# A helical minibinder against a CENP-V/GFA domain-containing protein

A phenylalanine on a strand of the target, a CENP-V/GFA domain-containing protein, lay beneath the first helix of a 91-residue minibinder. Every structure and outcome below was computed, and none was checked by experiment.

Target sequence: MHYHGSCHCGTIRFDVEGELTGAMSCNCSICRRKGALLWFVPRGHLRLATPDEQIATYTFNRHLIKHRFCPTCGIHTHGEGVDQQGRAMAAINIRCLDDVDLDAVAVHQYDGRAA

Starting binder: GSRRALEREVRRQSEMLEERGLFFAALMDEHFGGPSVEHLIRYIREVMREMARRRFGRRPDGALAARLFERRLEAFLRRFRREWLARLAAA

Here is the predicted structure of the unmutated complex.
Amino acid sequence: MHYHGSCHCGTIRFDVEGELTGAMSCNCSICRRKGALLWFVPRGHLRLATPDEQIATYTFNRHLIKHRFCPTCGIHTHGEGVDQQGRAMAAINIRCLDDVDLDAVAVHQYDGRAA
Amino acid sequence: GSRRALEREVRRQSEMLEERGLFFAALMDEHFGGPSVEHLIRYIREVMREMARRRFGRRPDGALAARLFERRLEAFLRRFRREWLARLAAA
């Protein structure tokens, strides 16, 4: 499947290839504020139409995952980083995808506070 | 034959889910600053089993697919535990 996505104001635009069979959410401090529903894909399946320098970045803790967001409207569109084997991956916020019925996507909650 | 085709599809699905599990673990390490390996494994196992059931559970050969997938899942989780703990020890 091919998906189109954007932030709210349109500054960030992107395309994603893959099967959207499920997403995850977690209850950490940043996720409870963002409300993101994350779909993991290989980084090469994400194509950004927006130049990298126009997309804001936030990092914390390990500083290994780039949390990308629109500097104009504040919407978090995706995260990027590497897995433990060095493979480049992206976490897509599926709330930013066009024409996706969010109620039809299985969401798996990770309760990291109970660890 | 049809068994070989099933084995290829189970392998493809397993590899896709394993890749997602590895990135999930890296992301949760970022978000929570050191989740326990057993908590990560419990979540990954539950999600991978659910996805496999949705993918293969309605096929006539679903029981075979489930057995093939389970073997791959548990082998993956053993490797994941070993590699995760080795990373922590090297840090």

Each mutant was built from and compared with the current lead, initially the starting binder. Residues belong to the binder unless marked as the target's.

## The helices over the target's strands

The first mutant combined E19->W in helix 1 with Y43->F in helix 2. E19 had touched target R87 and M89, while Y43 lay along target H108, Q109 and Y110, hydrogen bonding to the H108 backbone. Predicted binding was essentially unchanged. W19 also reached target P42, and F43 kept its packing but, lacking a hydroxyl, lost the bond. Neither substitution was kept.

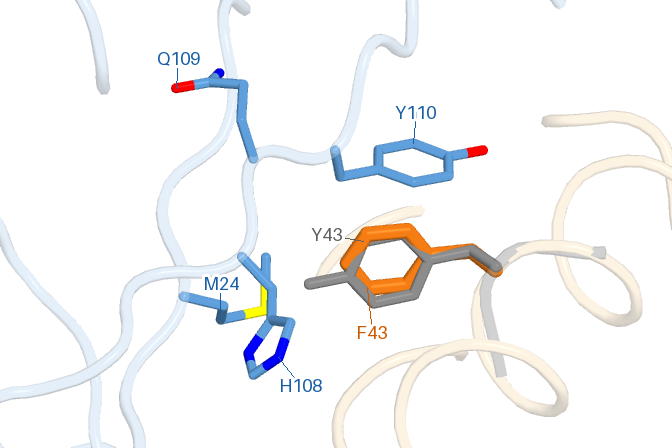
Y43->F beside target M24, H108, Q109 and Y110, with the old side chain gray, the new one orange and target residues blue. Each close-up shows one of several predicted models, with close polar atoms joined by dashes; the text goes by what most predictions agree on, which may be fewer bonds.

F23->D replaced a helix 1 ring nestled among target F40, I65, G81, M89, A90 and A91. The predicted loss was large, and the binder could not be placed reliably. Putting a carboxylate in this nonpolar patch probably sacrificed packing while stripping water from a charge.

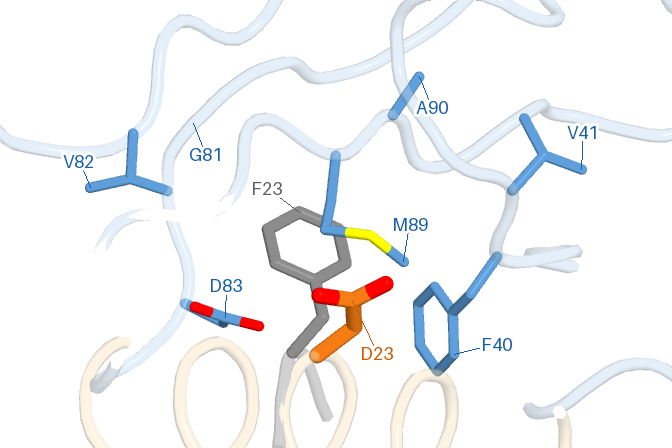
F23->D laid onto the earlier design's pose, near target F40, G81, M89 and A90.

H39->E and Y43->I changed helix 2, where H39 had hydrogen bonded to target Y110 and touched target A115, and Y43 had followed the target's H108 to Y110 stretch. Predicted binding was weaker. No dependable bound arrangement emerged; losing both rings near target Y110 may have mattered, but their effects could not be separated.

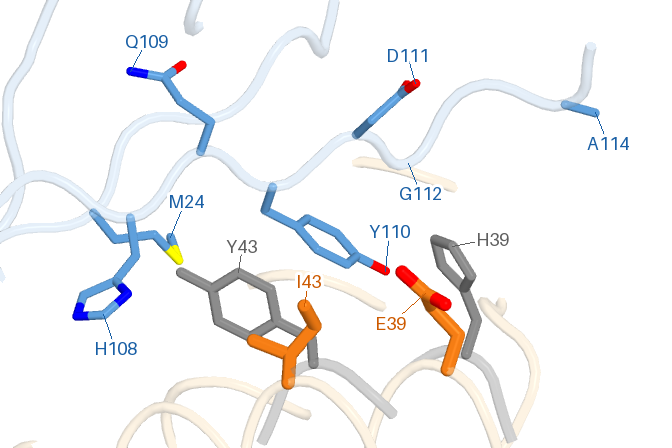
H39->E and Y43->I near target H108, Q109, Y110 and D111.

M28->V shortened a helix 1 side chain that had met target M24, C26 and Y110, while H39->N altered the hydrogen-bond partner of target Y110. The pair was predicted to leave stability about the same and was set aside. V28 reached only target Y110. N39 preserved the hydrogen bond and added another to the target D111 backbone, suggesting that an amide could cover histidine's polar role.

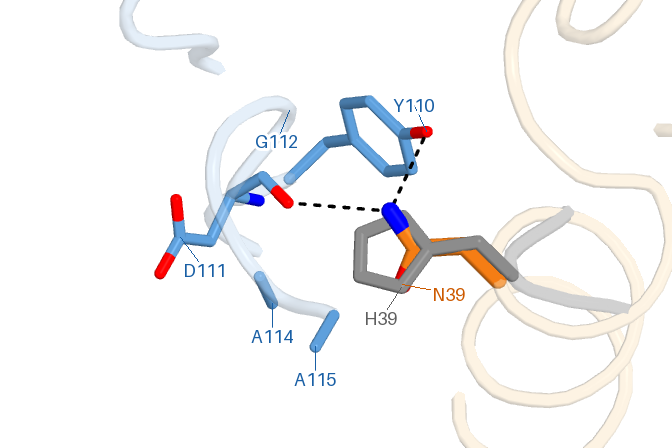
H39->N beside target Y110, D111 and A115.

F24->I changed a helix 1 residue resting against target M24, F40 and Y110. It was predicted to destabilize the complex, and the binder's placement became uncertain. The shorter, branched isoleucine probably could not span those neighbors as the flat ring had.

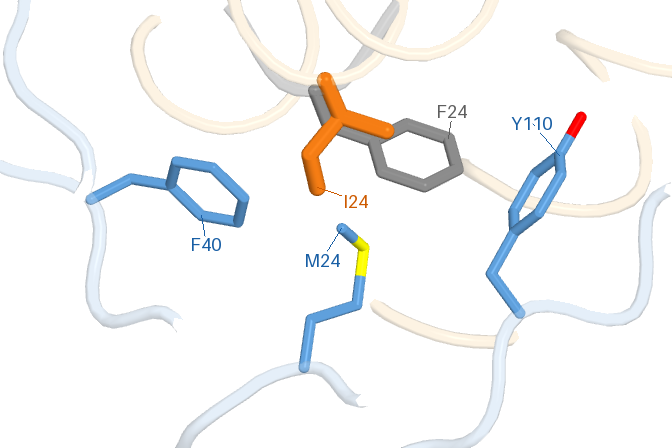
F24->I among target M24, F40 and Y110.

## The rim and the cysteine-rich loop

E19->N, beside target R87 and M89, came with R87->Y in binder helix 3, where the arginine had hydrogen bonded to target Q84. Predicted binding held about level, so the current lead stayed. N19 hydrogen bonded to target R87, while Y87 left target Q84 and only grazed target L64. One polar contact may have offset another.

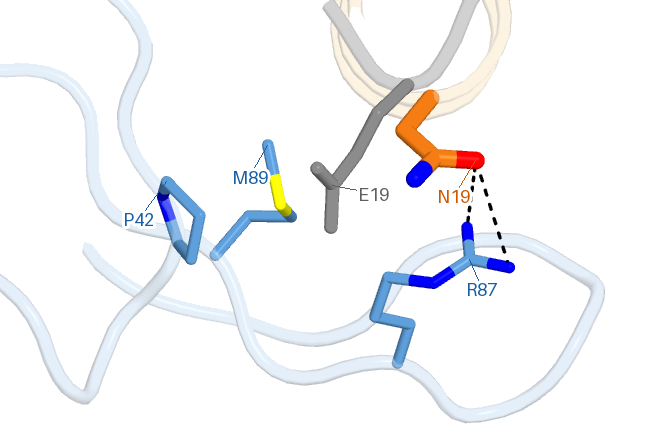
E19->N near target P42, R87 and M89.

F32->L trimmed a helix 1 residue that had contacted target C26, N27, C28, Y110 and G112. Predicted binding was much stronger, and this mutant became the current lead. L32 touched just target C28 and G112, while H31 gained target F60 and H39 gained target A114. Leucine may have let the helices settle more comfortably, although the contacts alone did not explain so large a gain.

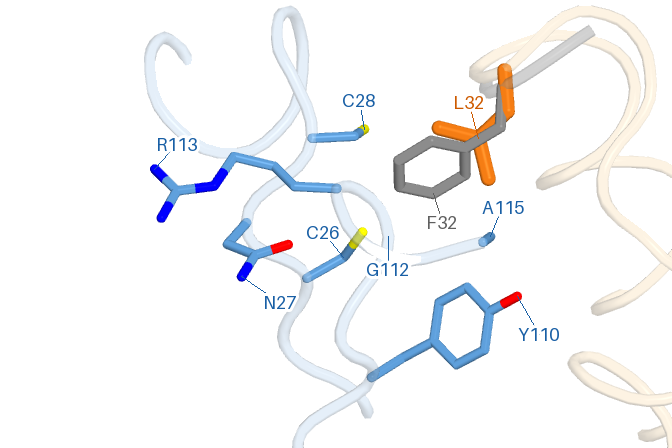
F32->L beside target C26, N27, C28, Y110 and G112.

In helix 3, W84->L removed an indole that had leaned on target Q84. A large predicted loss followed, with no trustworthy model of the complex. That modest contact hardly accounted for it; the tryptophan may also have supported the binder's own fold.

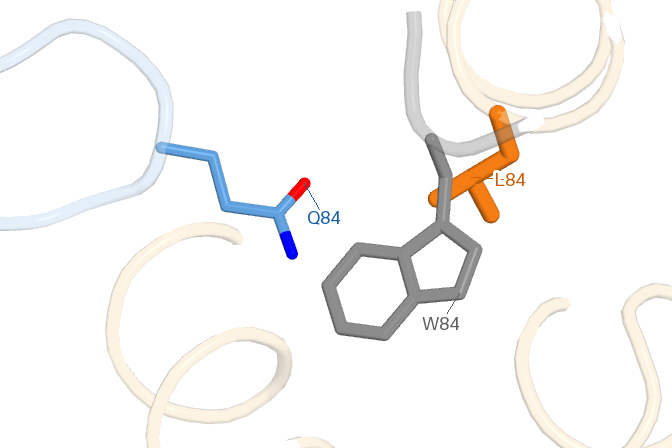
W84->L next to target Q84.

H31->E and H39->F replaced two histidines, the first against target C28, I30, F60 and H67, the second bonded to target Y110 and touching target A114 and A115. Together they were predicted to destabilize the complex severely, leaving its geometry unresolved. A partly buried charge at 31 or the loss of hydrogen bonding at 39 could have been responsible.

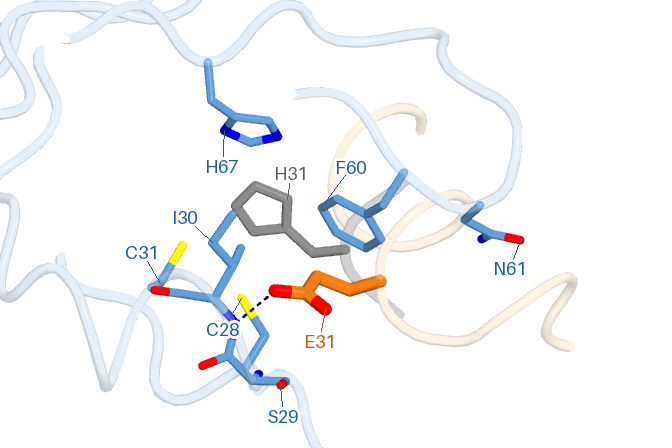
H31->E among target C28, I30, F60 and H67.

F24->I was next paired with H39->R, altering the ring over target M24, F40 and Y110 and the histidine bonded to that same tyrosine. Predicted binding was far weaker, and new contacts could not be assigned with confidence. F24->I had been unfavorable alone in the starting binder, so it probably contributed; the long, charged arginine's share was unclear.

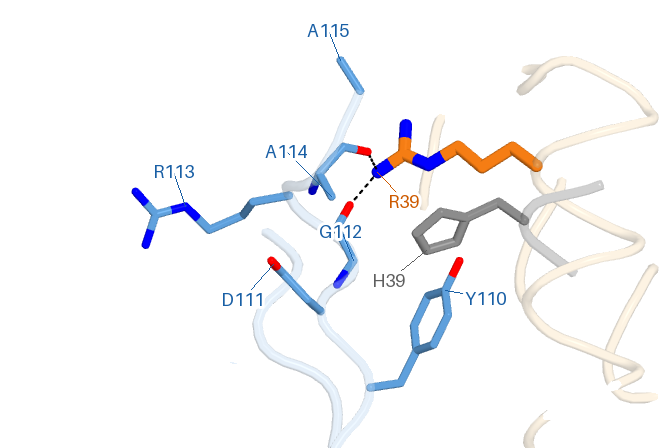
H39->R near target Y110, D111, A114 and A115.

## Helix 1 along the target's F60 to I65 loop

E30->D shortened an acid that had rested on target F60 and I65 and made backbone-mediated hydrogen bonds with target N61 and L64. There was no clear predicted gain or loss, and the current lead stood. D30 bonded to the backbone of target R62, H63 and L64 but left target F60, apparently trading packing for polar contacts.

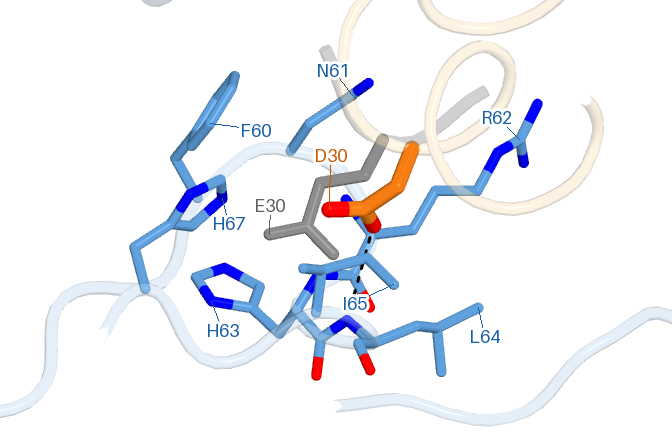
E30->D beside the target loop from F60 to I65.

Another mutant joined E30->D, at that same loop, to R20->Q, where arginine had lain against target F40. This pair was predicted to stabilize the complex, and both were carried forward. Q20 still touched target F40, D30 again bonded to the loop backbone, and binder R12 formed a salt bridge with target E19, which M16 now also touched. Because E30->D alone had been neutral, the gain likely depended on R20->Q, alone or in combination. The smaller glutamine perhaps let this stretch of helix approach more closely.

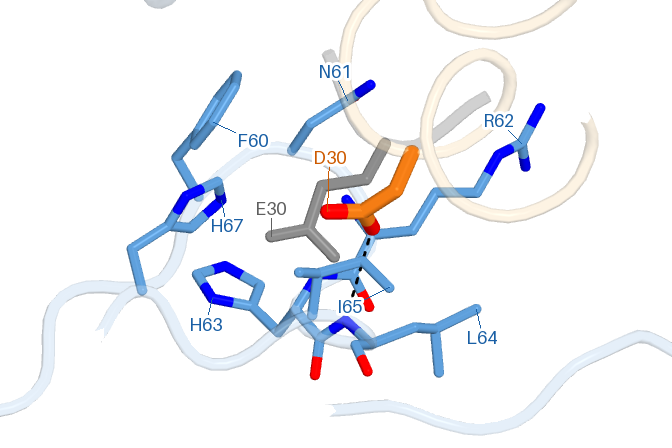
E30->D with target N61, R62, H63, L64 and I65.

H31->Q changed the residue facing target C28, I30, F60 and H67, and M51->H changed a helix 2 contact with target T21 and H108. The result was a predicted gain, and both entered the current lead. Q31 gave up target C28 but added a backbone hydrogen bond with target N61; H51 retained only target T21, to which Q20 now hydrogen bonded. Better polar pairing was a plausible cause, though neither substitution was tested alone.

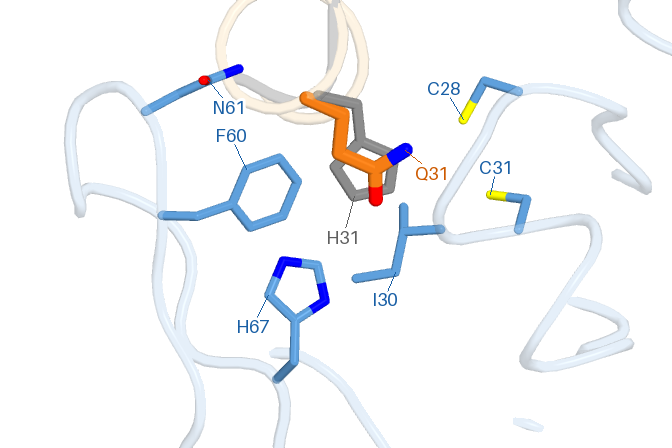
H31->Q near target I30, F60, N61 and H67.

## The central patch and the helix 2 edge

L27->F enlarged a helix 1 residue on target F40 and I65, while R54->G removed a helix 2 side chain touching target A106. Predicted binding scarcely moved, and neither was retained. F27 additionally reached target L38, H67, M89 and A91, but G54 made no lasting contact and Q20 lost target T21 and F40. These changes may have cancelled out.

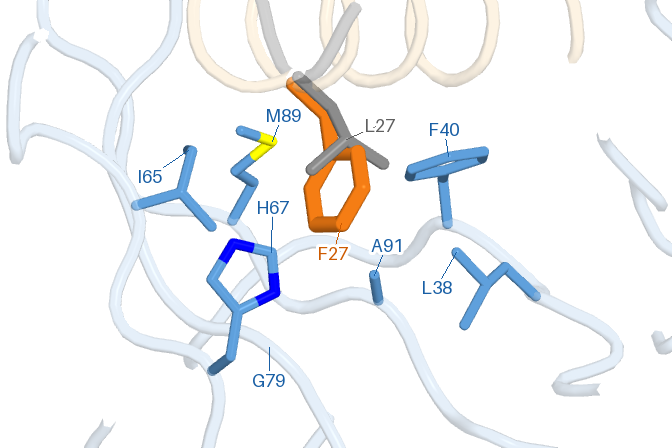
L27->F among target L38, F40, I65, H67, M89 and A91.

E50->K reversed the charge of a helix 2 residue hydrogen bonded to target H108, and R54->W replaced the arginine at target A106. The predicted effect was roughly neutral, leaving the current lead in place. K50 rested against target H108 without the bond, and W54 found no consistent partner, suggesting that this edge contributed little.

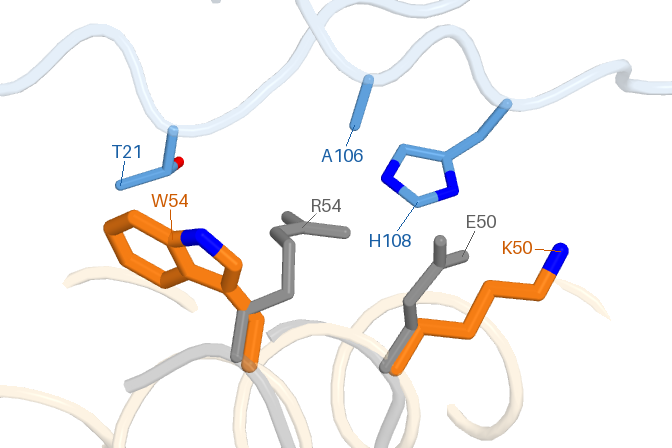
E50->K and R54->W near target T21, A106 and H108.

L27->S and H51->I changed the leucine on target F40 and I65 and the histidine on target T21. Predicted binding weakened. S27 only brushed its former partners, while I51 touched target T21 and H108, and Q20 lost its bond to target T21. Reduced nonpolar cover at 27 was a likely cause, though a cost from I51 could not be excluded.

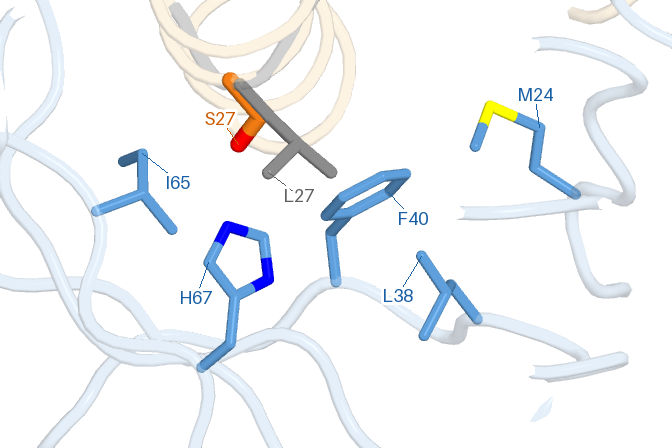
L27->S beside target L38, F40, I65 and H67.

## The whole interface

The best design carried R20->Q, E30->D, H31->Q, F32->L and M51->H. Its interface was modelled with confidence, and its predicted binding was far stronger than the starting binder's.

Final binder: GSRRALEREVRRQSEMLEEQGLFFAALMDDQLGGPSVEHLIRYIREVMREHARRRFGRRPDGALAARLFERRLEAFLRRFRREWLARLAAA

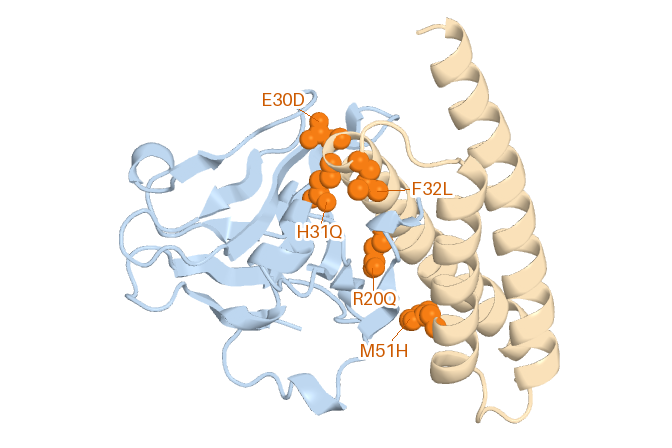
The final complex, with the target pale blue, the binder pale orange and side chains that differ from the start as orange spheres.

The predictions favored a nonpolar helix face over target F40, with aromatic rings at binder positions 23 and 24 and leucine or phenylalanine at 27. At 32, beside target C28, they strongly preferred leucine to phenylalanine. Around this core they favored glutamine at 20 with aspartate at 30, and glutamine at 31 with histidine at 51, engaging target T21 and the F60 to I65 loop. They also supported keeping tryptophan at 84 and, on evidence from paired substitutions only, a ring at 43 and histidine or asparagine at 39 to bond with target Y110.

Binder positions 19, 28, 50, 54 and 87 appeared more tolerant. The changes to avoid, by these predictions, were an acid at 23, smaller aliphatic replacements for the rings at 24 and 84, and, less certainly, serine at 27, glutamate at 31, or glutamate, arginine or phenylalanine at 39.